# A nanobody at the helix and loops of a thioredoxin family protein

An isoleucine stands on a helix near the N-terminus of this thioredoxin family protein from Bacteroidota, a hydrophobic side chain with a glutamate and a lysine for neighbors. Around it lie a histidine, a proline and a short acidic loop. This case follows a nanobody (VHH) directed at that surface. Every structure and binding effect described here was predicted by computation, and none was measured in a laboratory.

Target sequence: MNWLELNSESELSEIEKISFAHPVVVFKHSTRCPVSVFAKKTFEREWKMPQDEFPVYLLDLLSFRSVSNAVAEKFNVIHQSPQLIVLQNGKVIYAESHEAISANDAAKAASATVS

Starting nanobody: QVQLQESGGGLVQAGGSLTLSCAVSGLTSSIYSMGWFRQAPGKEREFVAAINWKDGRTYYTDSVKGRFTISRDNAKNTVFLQMNSLKPEDTAVYYCAAGNERLLYKAVLEKEYKYWGQGTQVTVSS

Predicted structure:
Amino acid sequence: MNWLELNSESELSEIEKISFAHPVVVFKHSTRCPVSVFAKKTFEREWKMPQDEFPVYLLDLLSFRSVSNAVAEKFNVIHQSPQLIVLQNGKVIYAESHEAISANDAAKAASATVS
Amino acid sequence: QVQLQESGGGLVQAGGSLTLSCAVSGLTSSIYSMGWFRQAPGKEREFVAAINWKDGRTYYTDSVKGRFTISRDNAKNTVFLQMNSLKPEDTAVYYCAAGNERLLYKAVLEKEYKYWGQGTQVTVSS
């Protein structure tokens, strides 16, 4: 899995710009939470989209709390941990948390809008 | 030295069509992306379309999908932007750009482009 790291609030502006041309995945996780670790491993196993063509970002909530807050504010989404978000045109088109996170459903949401 | 020159801008009525051209000189093997950006009065410059110079794959901002087509002519070292079904909202200065970014989704970002043309004005009247 070739994760892009989301480590700064300036990268959120870039993610928004990319989302106007291609859907973007943001995965928020905590390395100290077993639910989060399991959800990340499950996502990595099930994600089948080409990694060099699909932007998938990983946000470490323990290291980058201010960035996590900025995601919730900028995209108007209630924070959860773990949480998977798919962005398009600056808006959330898929958001799920904990055991409801589904790589297949996220990919379907992204594919329904890609022309 | 990579140099870019846009042409083809002008005044057109809403619903009309226009083709922009970008003549490229001094291309090097390090150039992987060519793109079109636009800047409307009072707005930040925004991404319109990009083409990967090696494989011909394209990206478009969602507001122009189905209306605009980016293409290239390798023999003439020229990039085109065919603009159909034009709207007043498409009024802007259009810029051609070249950069070394290989990842198409990153080619939407201005910072990935080292070389820029001077721009050509497109005005769409109602």

Residues are numbered sequentially along each chain, not by an antibody scheme. In the starting model, the nanobody's CDR3 covered that isoleucine, I18, with Y105, V108 and L109, while its K111 formed a salt bridge with target E14. In CDR2, R57 paired with target E53 and Y59 lay against target H22. From the framework, F47 touched target A21, T61 and D62 hydrogen-bonded to the backbone of target F20, and D62 also bonded to target N89.

Each round tested a mutation of the nanobody against the reference, the best design up to that point.

## CDR3 around the helix

Round 1 tested L109Y, which ranked far worse than the starting design. In CDR3, the leucine had rested on E14, K17 and I18 of the target helix, where the hydrocarbon stems of the charged residues can extend the nonpolar surface of the isoleucine. With tyrosine, no reliable complex was predicted. A long, rigid ring may fit poorly where a compact aliphatic group had sat.

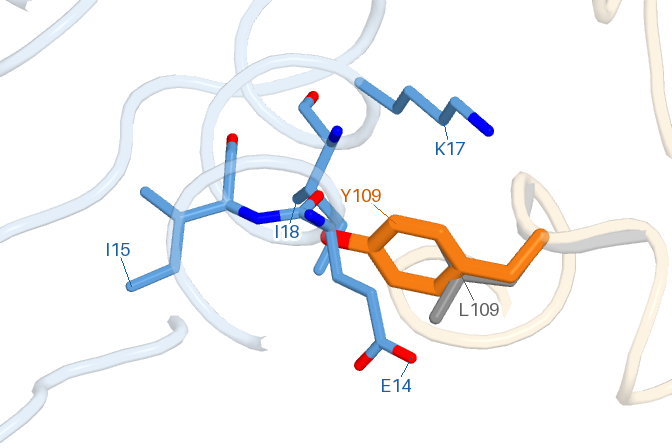
L109Y overlaid on the reference pose near target E14, I15, K17 and I18, with the old side chain in gray, the new one in orange and target residues in blue. The close-ups each come from a single predicted structure, whose polar contacts are dashed; the text counts only contacts that most of the models share.

In round 2, Y105N underperformed in silico by a wide margin. This CDR3 tyrosine had spanned target L4, I18, E53 and P55, a largely hydrophobic patch where the helix meets nearby loops. The asparagine variant could not be placed with confidence. Being short and polar, asparagine presumably left much of that patch uncovered.

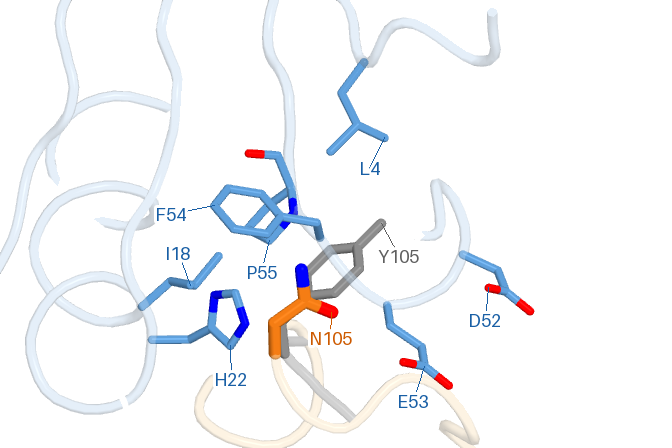
Y105N overlaid on the reference pose, with target L4, I18, H22 and D52 through P55.

V108M, in round 3, ranked far worse. The valine, also in CDR3, had made a simple nonpolar contact with target I18, and the methionine variant had no dependable binding pose. Both residues are hydrophobic, so the longer, more flexible chain was the likelier difficulty.

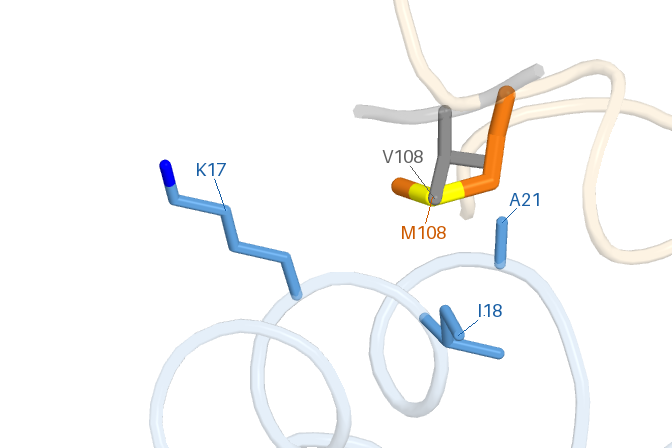
V108M beside target K17, I18 and A21.

Round 4 brought Y105L and a much worse ranking. Leucine offered a nonpolar replacement for the ring that had covered target L4, I18, E53 and P55, yet its complex remained uncertain. Taken with the asparagine result, this suggested that the patch called for the reach or flat face of an aromatic side chain.

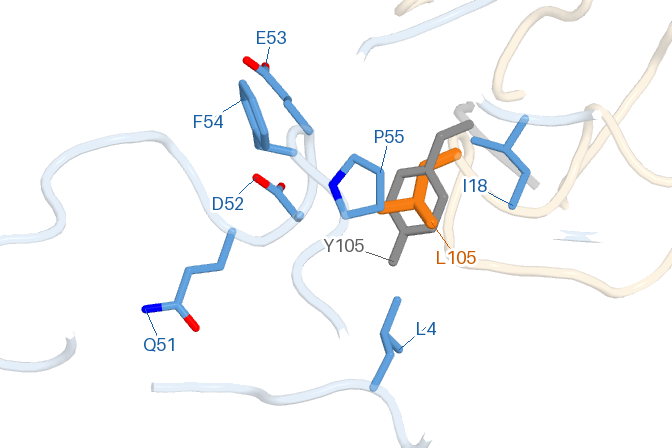
Y105L among target L4, I18 and Q51 through P55.

With L109R in round 5, the design underperformed heavily in silico. Arginine might in principle have paired with target E14, but it also brought positive charge close to target K17 and gave up the leucine's branched tip against I18. No credible pose emerged, so these effects could not be separated.

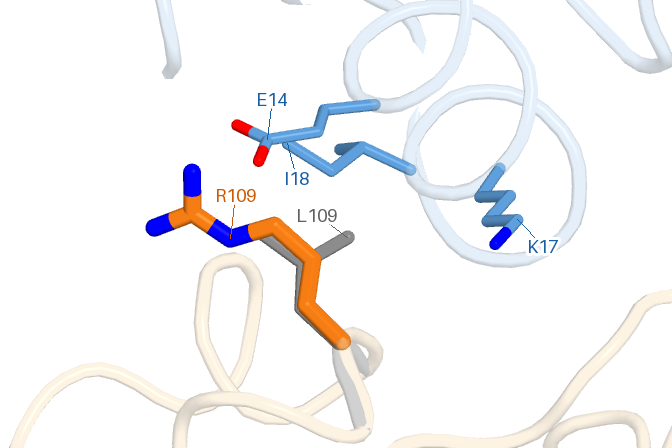
L109R overlaid on the reference pose at target E14, K17 and I18.

## The acidic loop and the helix face

Round 6 introduced R57G into CDR2, and the variant ranked far below the reference. The arginine had formed a salt bridge with E53 in the target's acidic loop. Glycine has no side chain to supply that charge and can also loosen a loop. Either may have contributed to the lack of a well-defined complex.

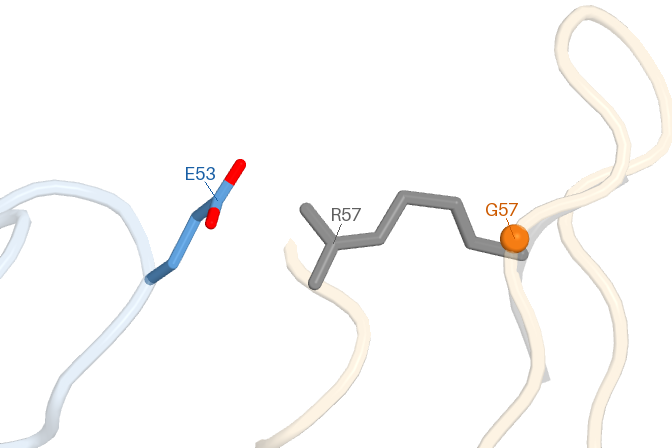
R57G opposite target E53.

L109T ranked much worse in round 7. Threonine is shorter than leucine and carries a hydroxyl, so it offered less nonpolar surface to target E14, K17 and I18. The prediction settled on no trustworthy arrangement. Reducing the side chain had served no better than enlarging it.

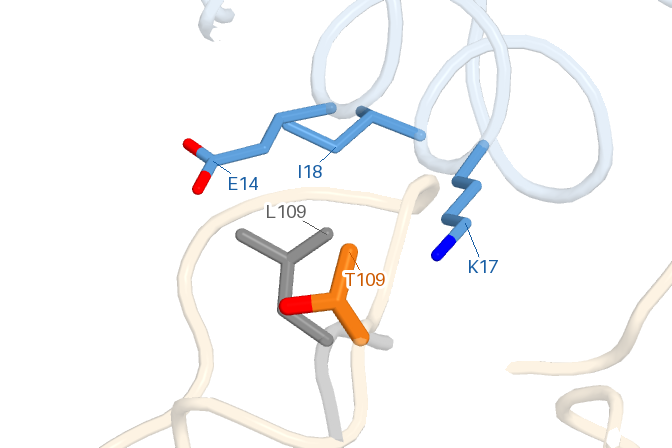
L109T overlaid on the reference pose, facing target E14, K17 and I18.

In round 8, L109I also underperformed sharply in silico. Isoleucine matches leucine in size and is similarly hydrophobic, but it branches one carbon nearer the backbone. Even this change left the complex poorly defined, which pointed to shape as a requirement of the contact with target E14, K17 and I18.

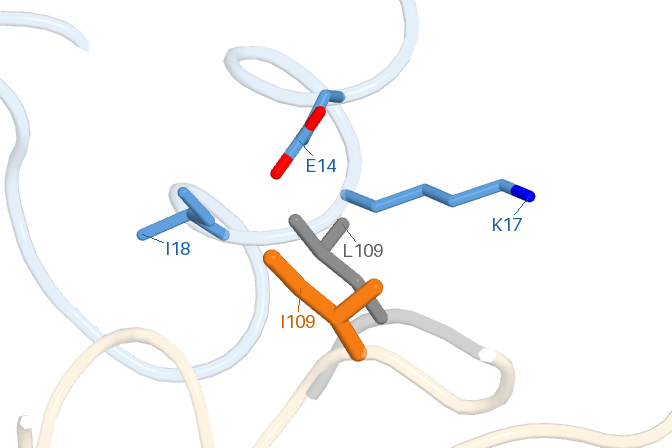
L109I against target E14, K17 and I18.

## The hydrophobic patch and its border

Round 9 tested Y105F, which outperformed the starting design in silico and became the reference. Phenylalanine kept the tyrosine's contacts with target L4, I18, E53 and P55 and added D52 and F54. The only chemical difference was the loss of a hydroxyl, for which the starting model had shown no hydrogen bond. Removing it plausibly let the ring settle against the loop without burying an unpaired polar group.

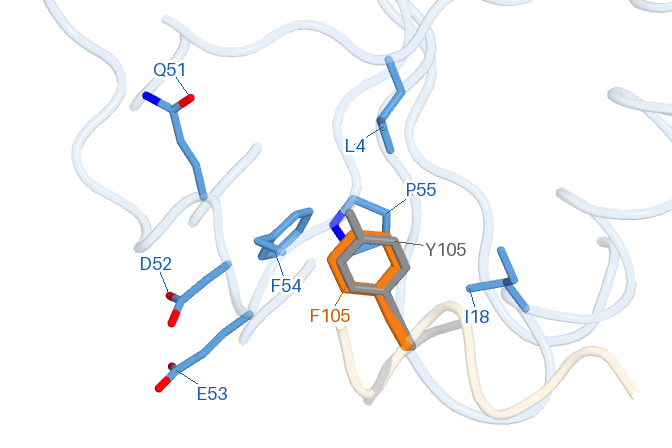
Y105F with target L4, I18 and the stretch from Q51 to P55.

L109I was tried again in round 10, now alongside F105, and ranked far worse than the new reference. This time there was a pose to inspect. Isoleucine still touched target E14 and I18 but had lost the leucine's contact with K17. That was consistent with a poorer fit to the helix, though so small a difference hardly explained the size of the drop.

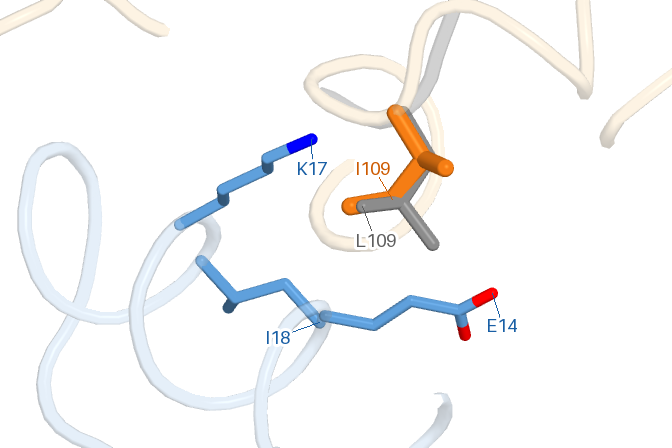
L109I in the F105 background, with target E14, K17 and I18.

F105W, in round 11, ranked about level with the reference and was not kept. Tryptophan held on to target L4, I18, E53 and P55 and reached H22, but gave up D52 and F54. Elsewhere, a hydrogen bond that the reference made from framework K65 to the backbone of target A21 disappeared. The patch seemed able to accept a larger aromatic group, with gains and losses roughly cancelling.

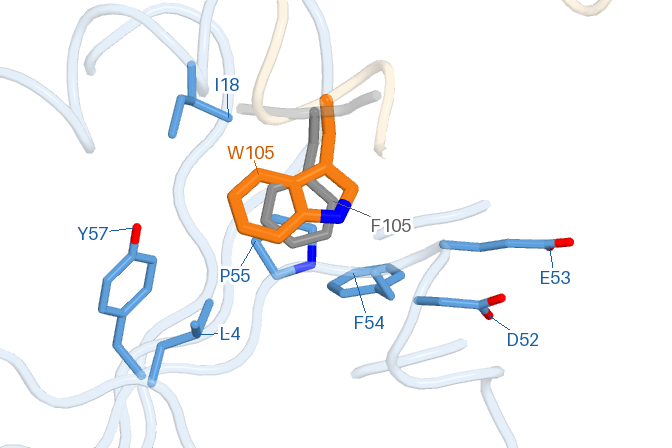
F105W among target L4, I18, D52 through P55, and Y57.

## CDR2 and CDR3 along the rim

In round 12, R57F ranked worse. In the reference, the arginine formed salt bridges with target D52 and E53, whereas phenylalanine only grazed E53. A neutral ring restored the bulk that glycine had lacked but could not pair with carboxylates, so charge appeared to be what this position contributed.

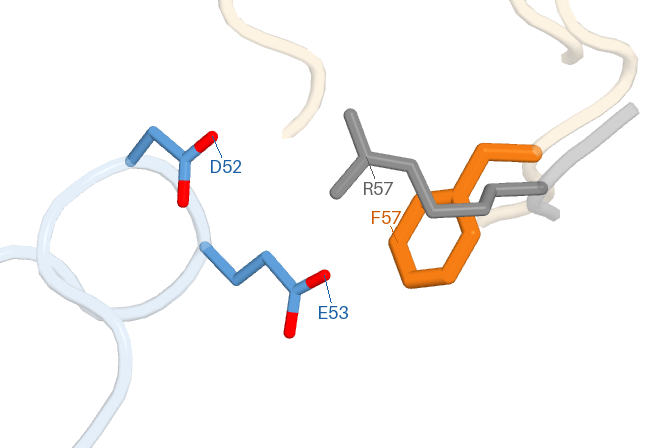
R57F next to target D52 and E53.

Round 13 tested L109H, which underperformed greatly in silico. A flat, polar imidazole replaced the leucine that had lain across target E14, K17 and I18, and the nanobody's placement became uncertain. Like the earlier replacements here, histidine probably failed to reproduce leucine's combination of shape and nonpolar surface.

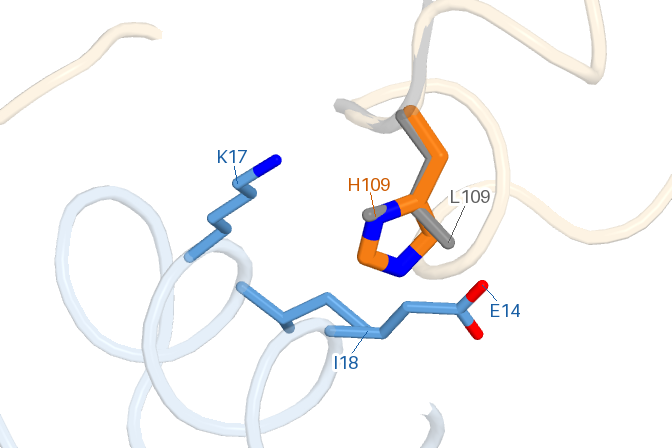
L109H overlaid on the reference pose by target E14, K17 and I18.

Y59S, in round 14, ranked far better and became the reference, with F105 retained. The CDR2 tyrosine had leaned on target A21 and H22, while the serine made a hydrogen bond to H22. CDR3 adjusted as well: L104 and F105 came into contact with H22, and the backbone of F105 hydrogen-bonded to that of target D52. In exchange, F105 left target E53 and L109 left target K17.

A reasonable inference is that removing the bulky ring let CDR3 close around the histidine while serine supplied a polar partner. The result also showed that the contact between L109 and target K17 was dispensable, at least in this arrangement.

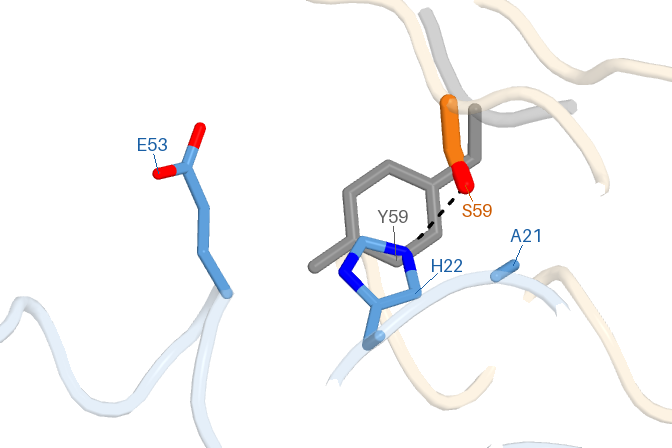
Y59S near target A21, H22 and E53.

With V108I in round 15, the design underperformed the reference in silico. Isoleucine preserved the valine's contact with target I18 and extended to K17, so lost contacts did not account for the result. Since methionine had also fared badly here, the space beside the helix may have been too tight for anything longer than valine.

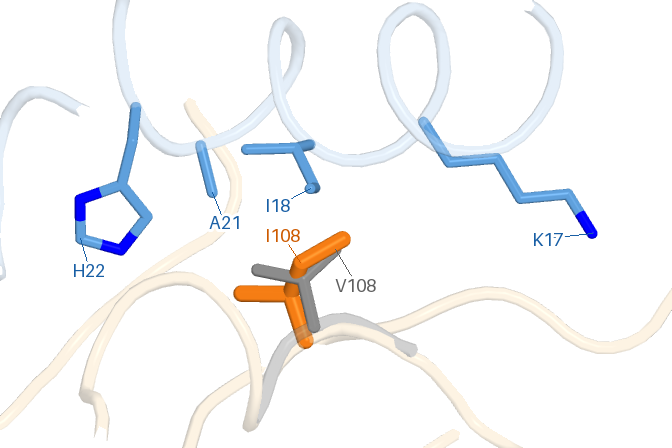
V108I with target K17, I18, A21 and H22.

Round 16 tested R57K, which ranked about the same, and arginine was retained. In this reference the arginine formed a salt bridge with target D52, and lysine made the same pairing. Set against glycine and phenylalanine, this suggested that a positive charge on a long side chain mattered more than the particular group carrying it.

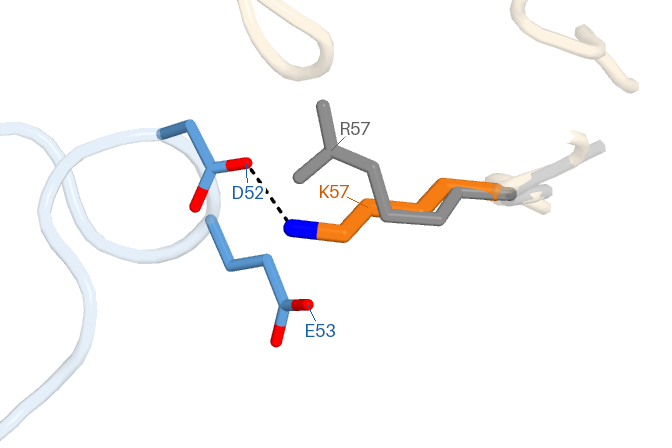
R57K facing target D52 and E53.

## The assembled interface

The best design was Y59S/Y105F. It ranked far better than the starting nanobody, and its interface was predicted with confidence.

Final nanobody: QVQLQESGGGLVQAGGSLTLSCAVSGLTSSIYSMGWFRQAPGKEREFVAAINWKDGRTSYTDSVKGRFTISRDNAKNTVFLQMNSLKPEDTAVYYCAAGNERLLFKAVLEKEYKYWGQGTQVTVSS

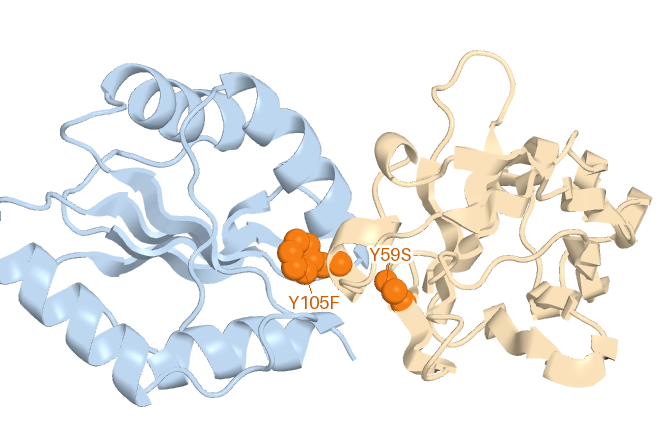
The final complex, with the target in pale blue, the nanobody in pale orange and the side chains at the mutated positions 59 and 105 as orange spheres.

The predictions favor a binder that covers target I18 with closely fitted nonpolar side chains. At nanobody position 105 they favor an aromatic ring reaching toward target L4 and P55, with phenylalanine ahead of tyrosine and tryptophan about equal to phenylalanine. Along the helix they favor valine at 108 and leucine at 109, each of which outranked every replacement tried.

At the rim, the predictions favor a small polar residue at nanobody position 59, where serine can bond to target H22 and leave room for CDR3. They also favor arginine or lysine at 57, facing target D52 and E53. The modelled interface further includes nanobody K111 against target E14, F47 against target A21, T61 and D62 at the backbone of target F20, and D62 bonding to target Q88 and N89. These nanobody positions were never varied, so their preferences remain unknown.

The changes to avoid, on this computed evidence, are loss of the ring at 105, loss of the charge at 57, a longer side chain at 108 and any departure from leucine at 109, even to its isomer isoleucine.